# Antibody Fv designs against bacterial ribosomal protein uL18

Target, large ribosomal subunit protein uL18 (residues cited without a prefix): MATARDRKRKKIRAKISGTSTRPRLSVFKSNTAIYAQLIDDEKASTLVSASGSDAGKVGQEIAKKAIAKKINKIVFDRGGYIYTGKILALAEGARKAGLKF

Starting Fv (heavy chain H: and light chain L:, each numbered sequentially): VH: DVQLQESGPSLVKPSQTLSLTCSVTGDSVKNGSWSWIRKFPGNRLEYMGYVNNEGTSFYNPSLKSRISITRDTSKNQYYLDLNSVTTEDTATYYCANFNGAYWGQGTLVTVSA VL: DIVLTQSPATLSVTPGNSVSLSCRASQSISKYLHWYQQKSHESPRLLIKFASTLESGIPSRFSGSGSGTDFTLSINSVETEDFGMYFCQQTASFLFTFGGGTKLEIK

This is the structural model for those sequences.
Amino acid sequence: MATARDRKRKKIRAKISGTSTRPRLSVFKSNTAIYAQLIDDEKASTLVSASGSDAGKVGQEIAKKAIAKKINKIVFDRGGYIYTGKILALAEGARKAGLKF
Amino acid sequence: DVQLQESGPSLVKPSQTLSLTCSVTGDSVKNGSWSWIRKFPGNRLEYMGYVNNEGTSFYNPSLKSRISITRDTSKNQYYLDLNSVTTEDTATYYCANFNGAYWGQGTLVTVSA
Amino acid sequence: DIVLTQSPATLSVTPGNSVSLSCRASQSISKYLHWYQQKSHESPRLLIKFASTLESGIPSRFSGSGSGTDFTLSINSVETEDFGMYFCQQTASFLFTFGGGTKLEIK
Repeated sequence: MATARDRKRKKIRAKISGTSTRPRLSVFKSNTAIYAQLIDDEKASTLVSASGSDAGKVGQEIAKKAIAKKINKIVFDRGGYIYTGKILALAEGARKAGLKF
Repeated sequence: DVQLQESGPSLVKPSQTLSLTCSVTGDSVKNGSWSWIRKFPGNRLEYMGYVNNEGTSFYNPSLKSRISITRDTSKNQYYLDLNSVTTEDTATYYCANFNGAYWGQGTLVTVSA
Repeated sequence: DIVLTQSPATLSVTPGNSVSLSCRASQSISKYLHWYQQKSHESPRLLIKFASTLESGIPSRFSGSGSGTDFTLSINSVETEDFGMYFCQQTASFLFTFGGGTKLEIK
């Protein structure tokens, strides 16, 4: 029988790619701005995007755009980032605005 | 069936702008994200950037001051402009969709005087 | 930048034997690692996406494994059409980067 660890690994693996109904949050920082996208990895497309200098506001903005398209749940795999204060602020802004992840 | 095809000059002089076109068939450019990738002599691949389906472009920081990636959804094409080229920009240039499932055939661009 | 180190640089194999190719990332990239094949005078061909998912149309003798920093592409019973270059690519964070490649050649 599968162990609890095996079920957790299977669940994590199943959640790492984005779909049209549960897209993947991708974040890119530049020197002057932070960019966020919700990506459908199956269709190789961006469903919504937002950018700005305030990471929390960018998180709020991308969440508003997602909810307007009836997207409530997303995938955010933090293992691909050097998790800094700006990445965290963006993620918290998105959660506060209603995205579930 | 999605197909991508690069077109443009094969020879560019130093200090000029390298301009390439990718023509897309079998899908609409406005519905996807589209990349430019180049392969240097010696088999080193470099991701140059992409334009997403909202028309926002993302660039390799090492190229940021010289690169522009744009699209024309009415022609179903997207473009690479690389300014102020040097011989170090000699490479095979590929267009590809964002997830790498579809690639053009590639076009060799030589930069020489 | 996330550096991907591929080893070995060259791998000589007799058709029918099996091989494994390594890709090591300079930091965790979770499972956002993809494998490409490129034969002479051809464009790259996606083989494996997200570390272990076989791309449609790719023979089942290709498989991928790993997560975090250590990834492996395996080819069971190498066929003559499999010779060429193999590249790994990460898409965990932009700038997306490629490994230096492994050349698979006939022994």

All structures and binding changes described here are computed predictions, not measurements.

## 1. H:Asn53 to Val

Changing H:Asn53 to Val in CDR-H2 leaves predicted binding about level with the starting design, which remains the incumbent. The asparagine lies against target Thr46 and hydrogen bonds to its backbone. A valine side chain cannot make that bond, but the variant has no reliable pose to show why this costs so little.

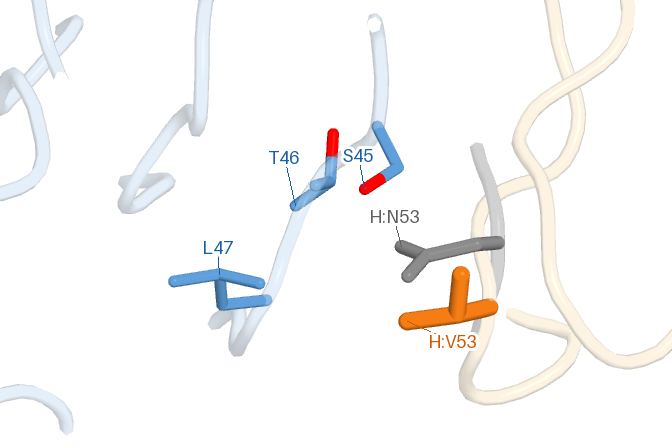
H:Asn53 to Val near Ser45, Thr46 and Leu47, with the old side chain gray, the new one orange and target residues blue. Each close-up shows one of several predicted models, with close polar atoms joined by dashes; the text follows the consensus of the predictions, so the two can differ.

## 2. L:Phe94 to Trp

With L:Phe94 changed to Trp in CDR-L3, the design ranks worse and is dropped. The original ring rests on Phe28 in a target strand. The larger indole may not fit there, although the variant's placement is too uncertain to tell.

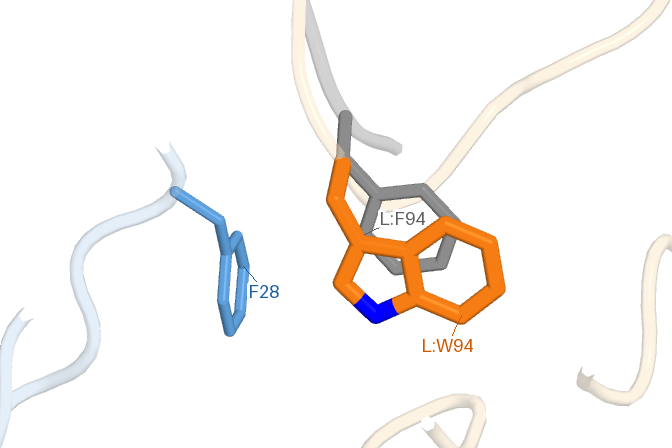
L:Phe94 to Trp beside target Phe28.

## 3. H:Asn53 to Lys

H:Asn53 to Lys comes out behind in the prediction and is not kept. No dependable pose shows what replaces the asparagine's contacts with Thr46. Since valine is tolerated, lysine's length or charge is a likelier cause than the loss of the amide.

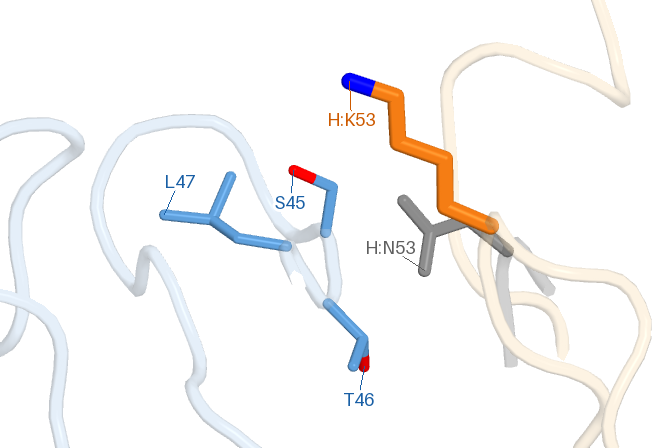
H:Asn53 to Lys near target Ser45, Thr46 and Leu47.

## 4. H:Phe58 to Arg

The design with H:Phe58 changed to Arg is predicted to bind more weakly, so the incumbent stands. This CDR-H2 phenylalanine covers Tyr35 and Gln37 on a target strand. A flexible, charged side chain plausibly suits that surface less well, but the new contacts cannot be assigned with confidence.

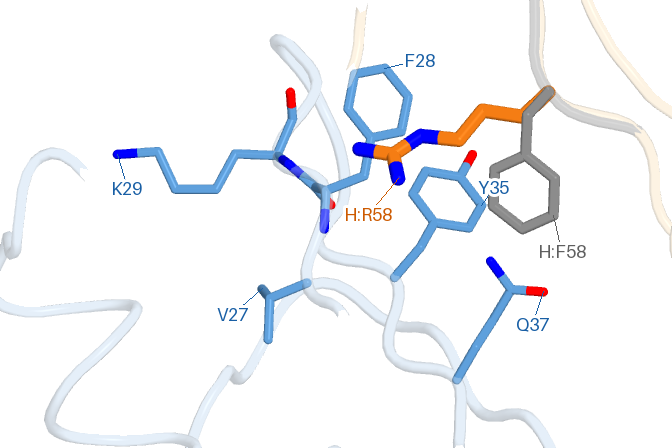
H:Phe58 to Arg, overlaid on the incumbent's pose, with target Val27, Phe28, Lys29, Tyr35 and Gln37.

## 5. H:Gly32 to Arg

Changing H:Gly32 to Arg in CDR-H1 gives a design that is predicted to bind much more tightly and becomes the incumbent. Glycine only grazes Ala44 and Ser45, whereas arginine hydrogen bonds to the backbone of Lys43 in the adjoining loop. Its reach and hydrogen bond donors suit a backbone carbonyl, which probably contributes to the gain.

The rest of the interface also shifts. H:Asn53 gains contact with Ser45 and L:Ser30 with Gly79, while H:Glu54 loses its contact with Val48 and its bond to the Ser49 backbone.

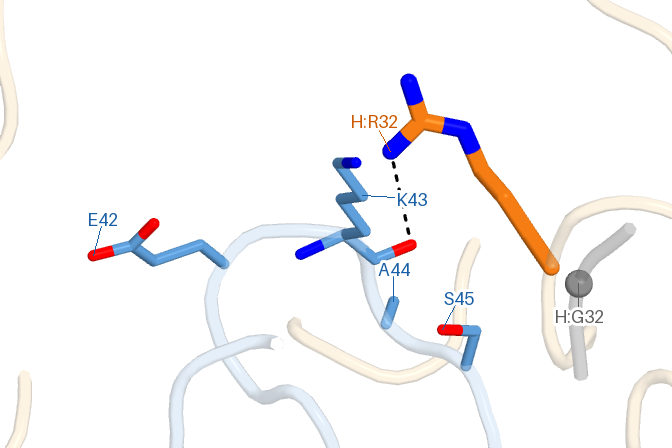
H:Gly32 to Arg near target Glu42, Lys43, Ala44 and Ser45.

## 6. L:Thr91 to Val

L:Thr91 to Val in CDR-L3 ranks better and is carried forward alongside H:Arg32. Both side chains make only marginal contact with Arg24, so the contacts do not explain the improvement. Exchanging a hydroxyl for a methyl group may help the loop pack within the antibody.

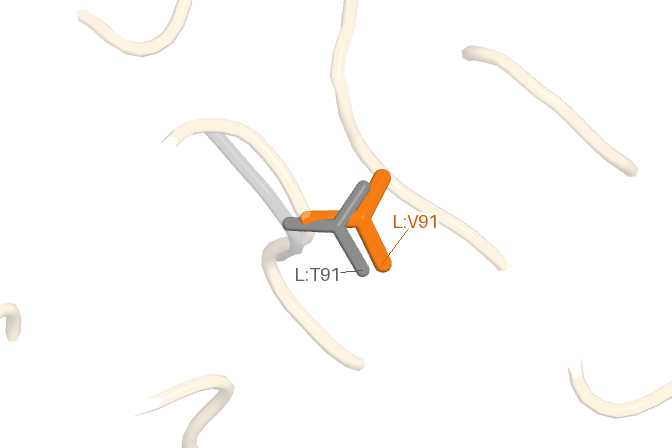
L:Thr91 to Val, with no target residue close enough to be drawn.

## 7. L:Tyr32 to Phe

Changing L:Tyr32 to Phe in CDR-L1 puts the design far behind in the prediction, and tyrosine stays. In the incumbent, it sits against Ile16, Arg24 and Asp77 and hydrogen bonds to the Ile16 backbone. Phenylalanine keeps the packing and adds Gly80, but loses the bond, which suggests that the hydroxyl matters. Elsewhere, H:Asn99 loses its bond to the Glu42 backbone and H:Arg32 settles against Lys43.

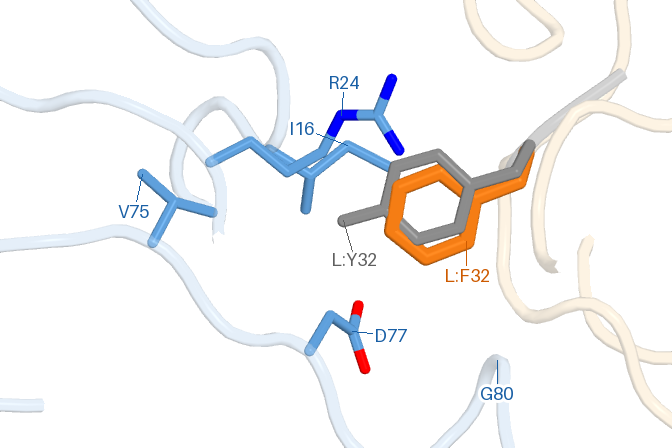
L:Tyr32 to Phe among target Ile16, Arg24, Val75, Asp77 and Gly80.

## 8. L:Ser30 to His

The L:Ser30 to His design, also altered in CDR-L1, ranks much worse and is set aside. Histidine preserves serine's hydrogen bond to Asp77 and contact with Gly79, and it also presses against Asp77. L:Tyr32 picks up Gly80, and H:Arg32 packs against Lys43. These additions do not account for the decline, though a ring may be awkward so close to the target helix.

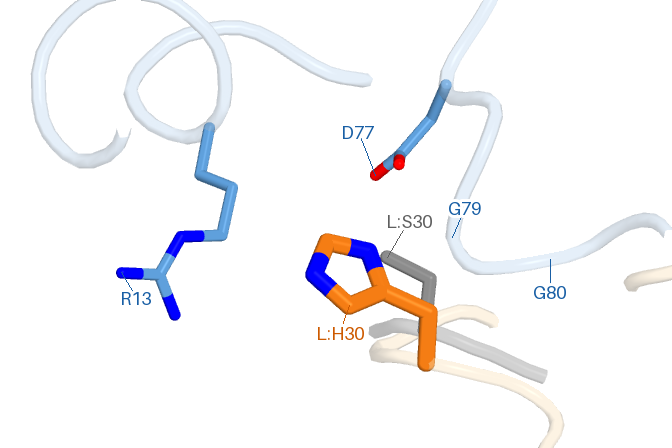
L:Ser30 to His near target Arg13, Asp77, Gly79 and Gly80.

## 9. L:Tyr32 to Gly

With L:Tyr32 changed to Gly, the design is predicted to bind more weakly and is not adopted. The bond to Ile16 and the ring's packing disappear, leaving only a faint contact with Ile16. L:Ser93 gains a bond to the Gly80 backbone, and H:Arg32 again leans on Lys43. The new bond might help explain why glycine costs less than phenylalanine.

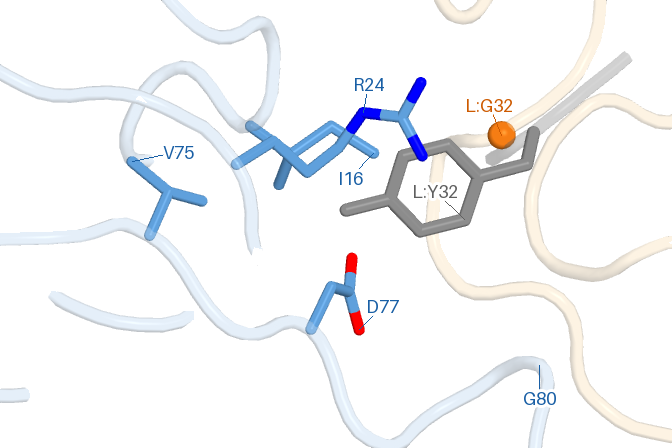
L:Tyr32 to Gly among target Ile16, Arg24, Val75, Asp77 and Gly80.

## 10. H:Phe98 to Arg

H:Phe98 to Arg in CDR-H3 ranks far worse, leaving the incumbent in place. Phenylalanine makes a hydrophobic contact with Ile39 on a target strand. A charged group is probably a poor partner for that side chain, though the model cannot place this variant reliably.

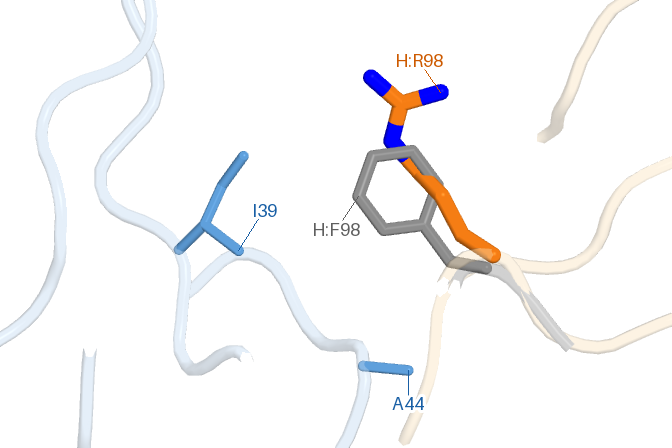
H:Phe98 to Arg, overlaid on the incumbent's pose, with target Ile39 and Ala44.

## 11. H:Phe58 to His

Changing H:Phe58 to His yields a design that comes out behind in the prediction and is discarded. In the incumbent, phenylalanine spans Phe28, Tyr35 and Gln37. The smaller, more polar histidine reaches the aromatic residues but misses Gln37, a plausible source of the loss. H:Asn99 also gives up its bond to the Glu42 backbone, while H:Arg32 gains packing against Lys43.

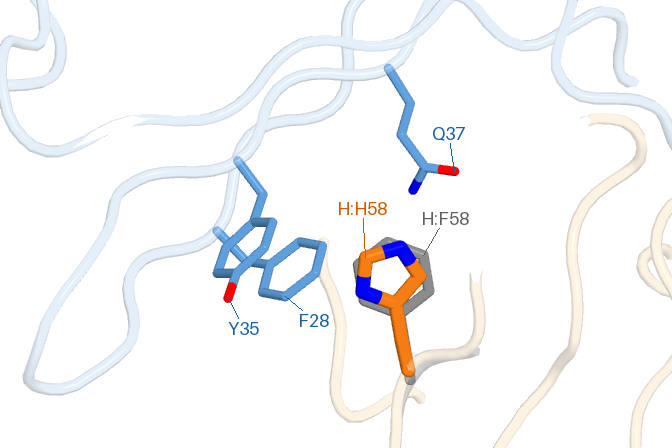
H:Phe58 to His beside target Phe28, Tyr35 and Gln37.

## 12. L:Ser93 to Thr

The design with L:Ser93 changed to Thr in CDR-L3 is predicted to bind more tightly and takes over as the incumbent. Serine only brushes Val27 and Tyr81. Threonine hydrogen bonds to the Val27 backbone and lies against Tyr81. Its extra methyl group likely supplies the packing while steadying the hydroxyl toward the strand.

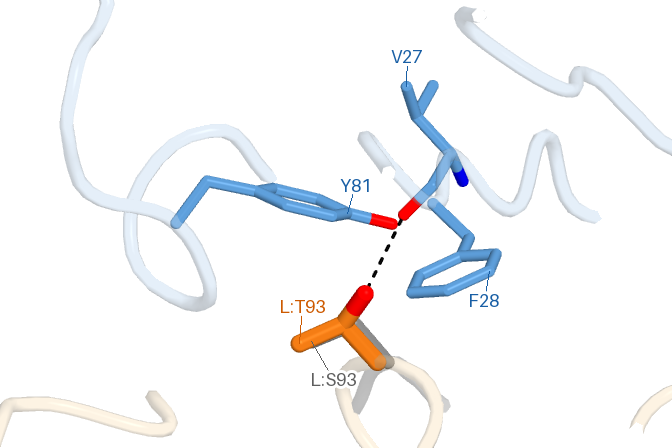
L:Ser93 to Thr near target Val27, Phe28 and Tyr81.

## 13. H:Phe58 to Ile

H:Phe58 to Ile ranks worse and is not retained. Like histidine, isoleucine keeps Phe28 and Tyr35 but loses Gln37. H:Asn52 also loses its bond to Gln37, although H:Tyr50 now packs against that residue and the L:Ala92 backbone bonds to Tyr81. Together, the substitutions here suggest a need for a broad, nonpolar ring.

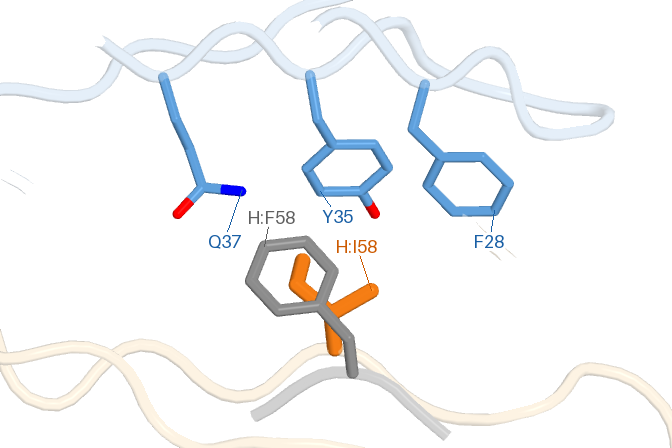
H:Phe58 to Ile beside target Phe28, Tyr35 and Gln37.

## 14. H:Glu54 to Asp

With H:Glu54 shortened to Asp in CDR-H2, the design is predicted to bind much more weakly, and glutamate stays. Glutamate hydrogen bonds to Ser49, whereas aspartate holds no lasting target contact. The charge is unchanged, so reach is the likely issue. L:Ser30 also loses its packing against Gly79, and new bonds from H:Ser33 to the Thr46 backbone and from the L:Val91 backbone to Arg24 do not compensate.

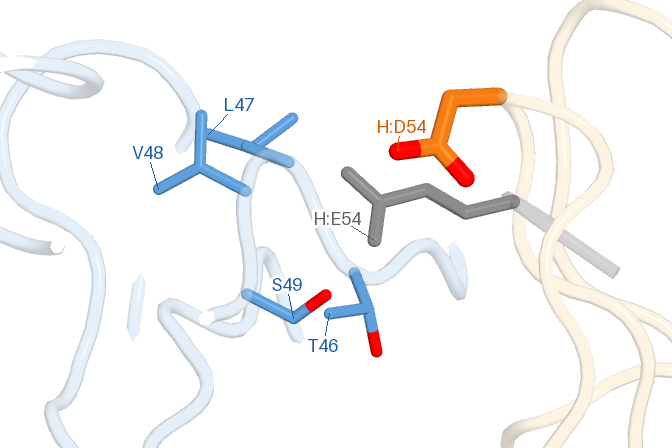
H:Glu54 to Asp near target Thr46, Leu47, Val48 and Ser49.

## 15. H:Asn52 to Asp

Changing H:Asn52 to Asp in CDR-H2 leaves the design far behind in the prediction, so it is dropped. Asparagine hydrogen bonds to Gln37, while aspartate instead rests against Thr46. The carboxylate cannot donate a hydrogen bond and may be costly to bury. The decline comes despite new bonds from H:Ser33 to the Thr46 backbone and from the backbones of L:Val91 and L:Ala92 to Arg24 and Ser26, respectively.

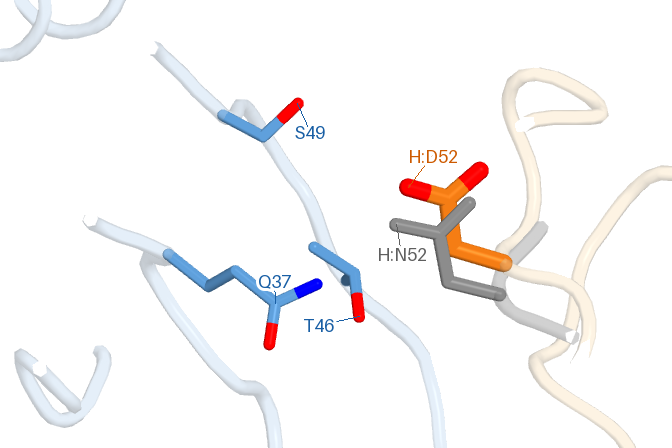
H:Asn52 to Asp near target Gln37, Thr46 and Ser49.

## 16. L:Tyr32 to Ile

The L:Tyr32 to Ile design ranks much worse and is not kept. Isoleucine only skims Ile16 and Arg24, losing both the bond to the Ile16 backbone and the contact with Asp77. L:Lys31 also comes away from Ile16. Every replacement tried for this tyrosine lacks its hydrogen bond, which supports a role for the hydroxyl without explaining the differing penalties.

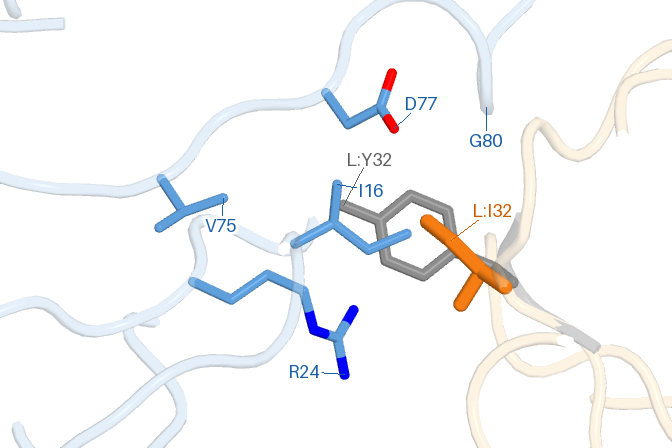
L:Tyr32 to Ile among target Ile16, Arg24, Val75, Asp77 and Gly80.

## Final design and target preferences

Design 12 is the best overall, combining H:Gly32 to Arg, L:Thr91 to Val and L:Ser93 to Thr. It ranks far better than the start, and its interface is modelled with confidence.

Final sequence: VH: DVQLQESGPSLVKPSQTLSLTCSVTGDSVKNRSWSWIRKFPGNRLEYMGYVNNEGTSFYNPSLKSRISITRDTSKNQYYLDLNSVTTEDTATYYCANFNGAYWGQGTLVTVSA VL: DIVLTQSPATLSVTPGNSVSLSCRASQSISKYLHWYQQKSHESPRLLIKFASTLESGIPSRFSGSGSGTDFTLSINSVETEDFGMYFCQQVATFLFTFGGGTKLEIK

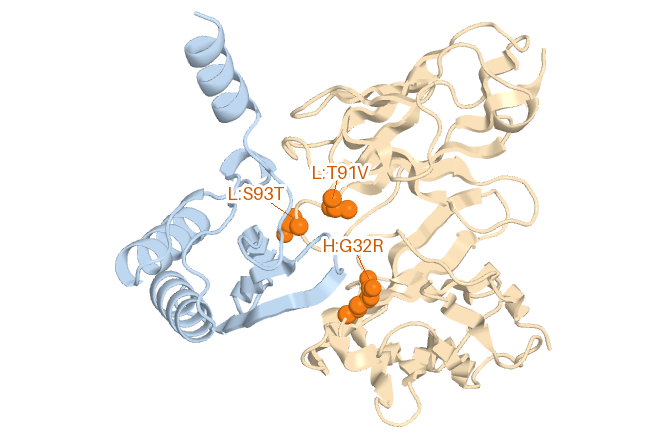
The final complex, with the target pale blue, the binder pale orange and side chains that differ from the start shown as orange spheres.

The predictions favor side chains that reach the target's backbone: a long donor at H:32 for Lys43, tyrosine at L:32 for Ile16, and threonine at L:93 for Val27, with packing against Tyr81. They also favor an amide at H:52 for Gln37, glutamate's length at H:54 for Ser49, and a small hydroxyl side chain at L:30 for Asp77. Valine is preferred to threonine at L:91, for reasons the contacts leave open.

Phenylalanine is the preferred residue among those tried at H:58 (against Phe28, Tyr35 and Gln37), H:98 (Ile39) and L:94 (Phe28). H:Ser33, H:Tyr50, H:Asn99 and L:Phe50 also support the modelled interface but are untested.

The predictions argue against arginine at H:58 or H:98, lysine at H:53, aspartate at H:52 or H:54, smaller side chains at H:58, added bulk at L:30 or L:94, and any loss of the L:Tyr32 hydroxyl.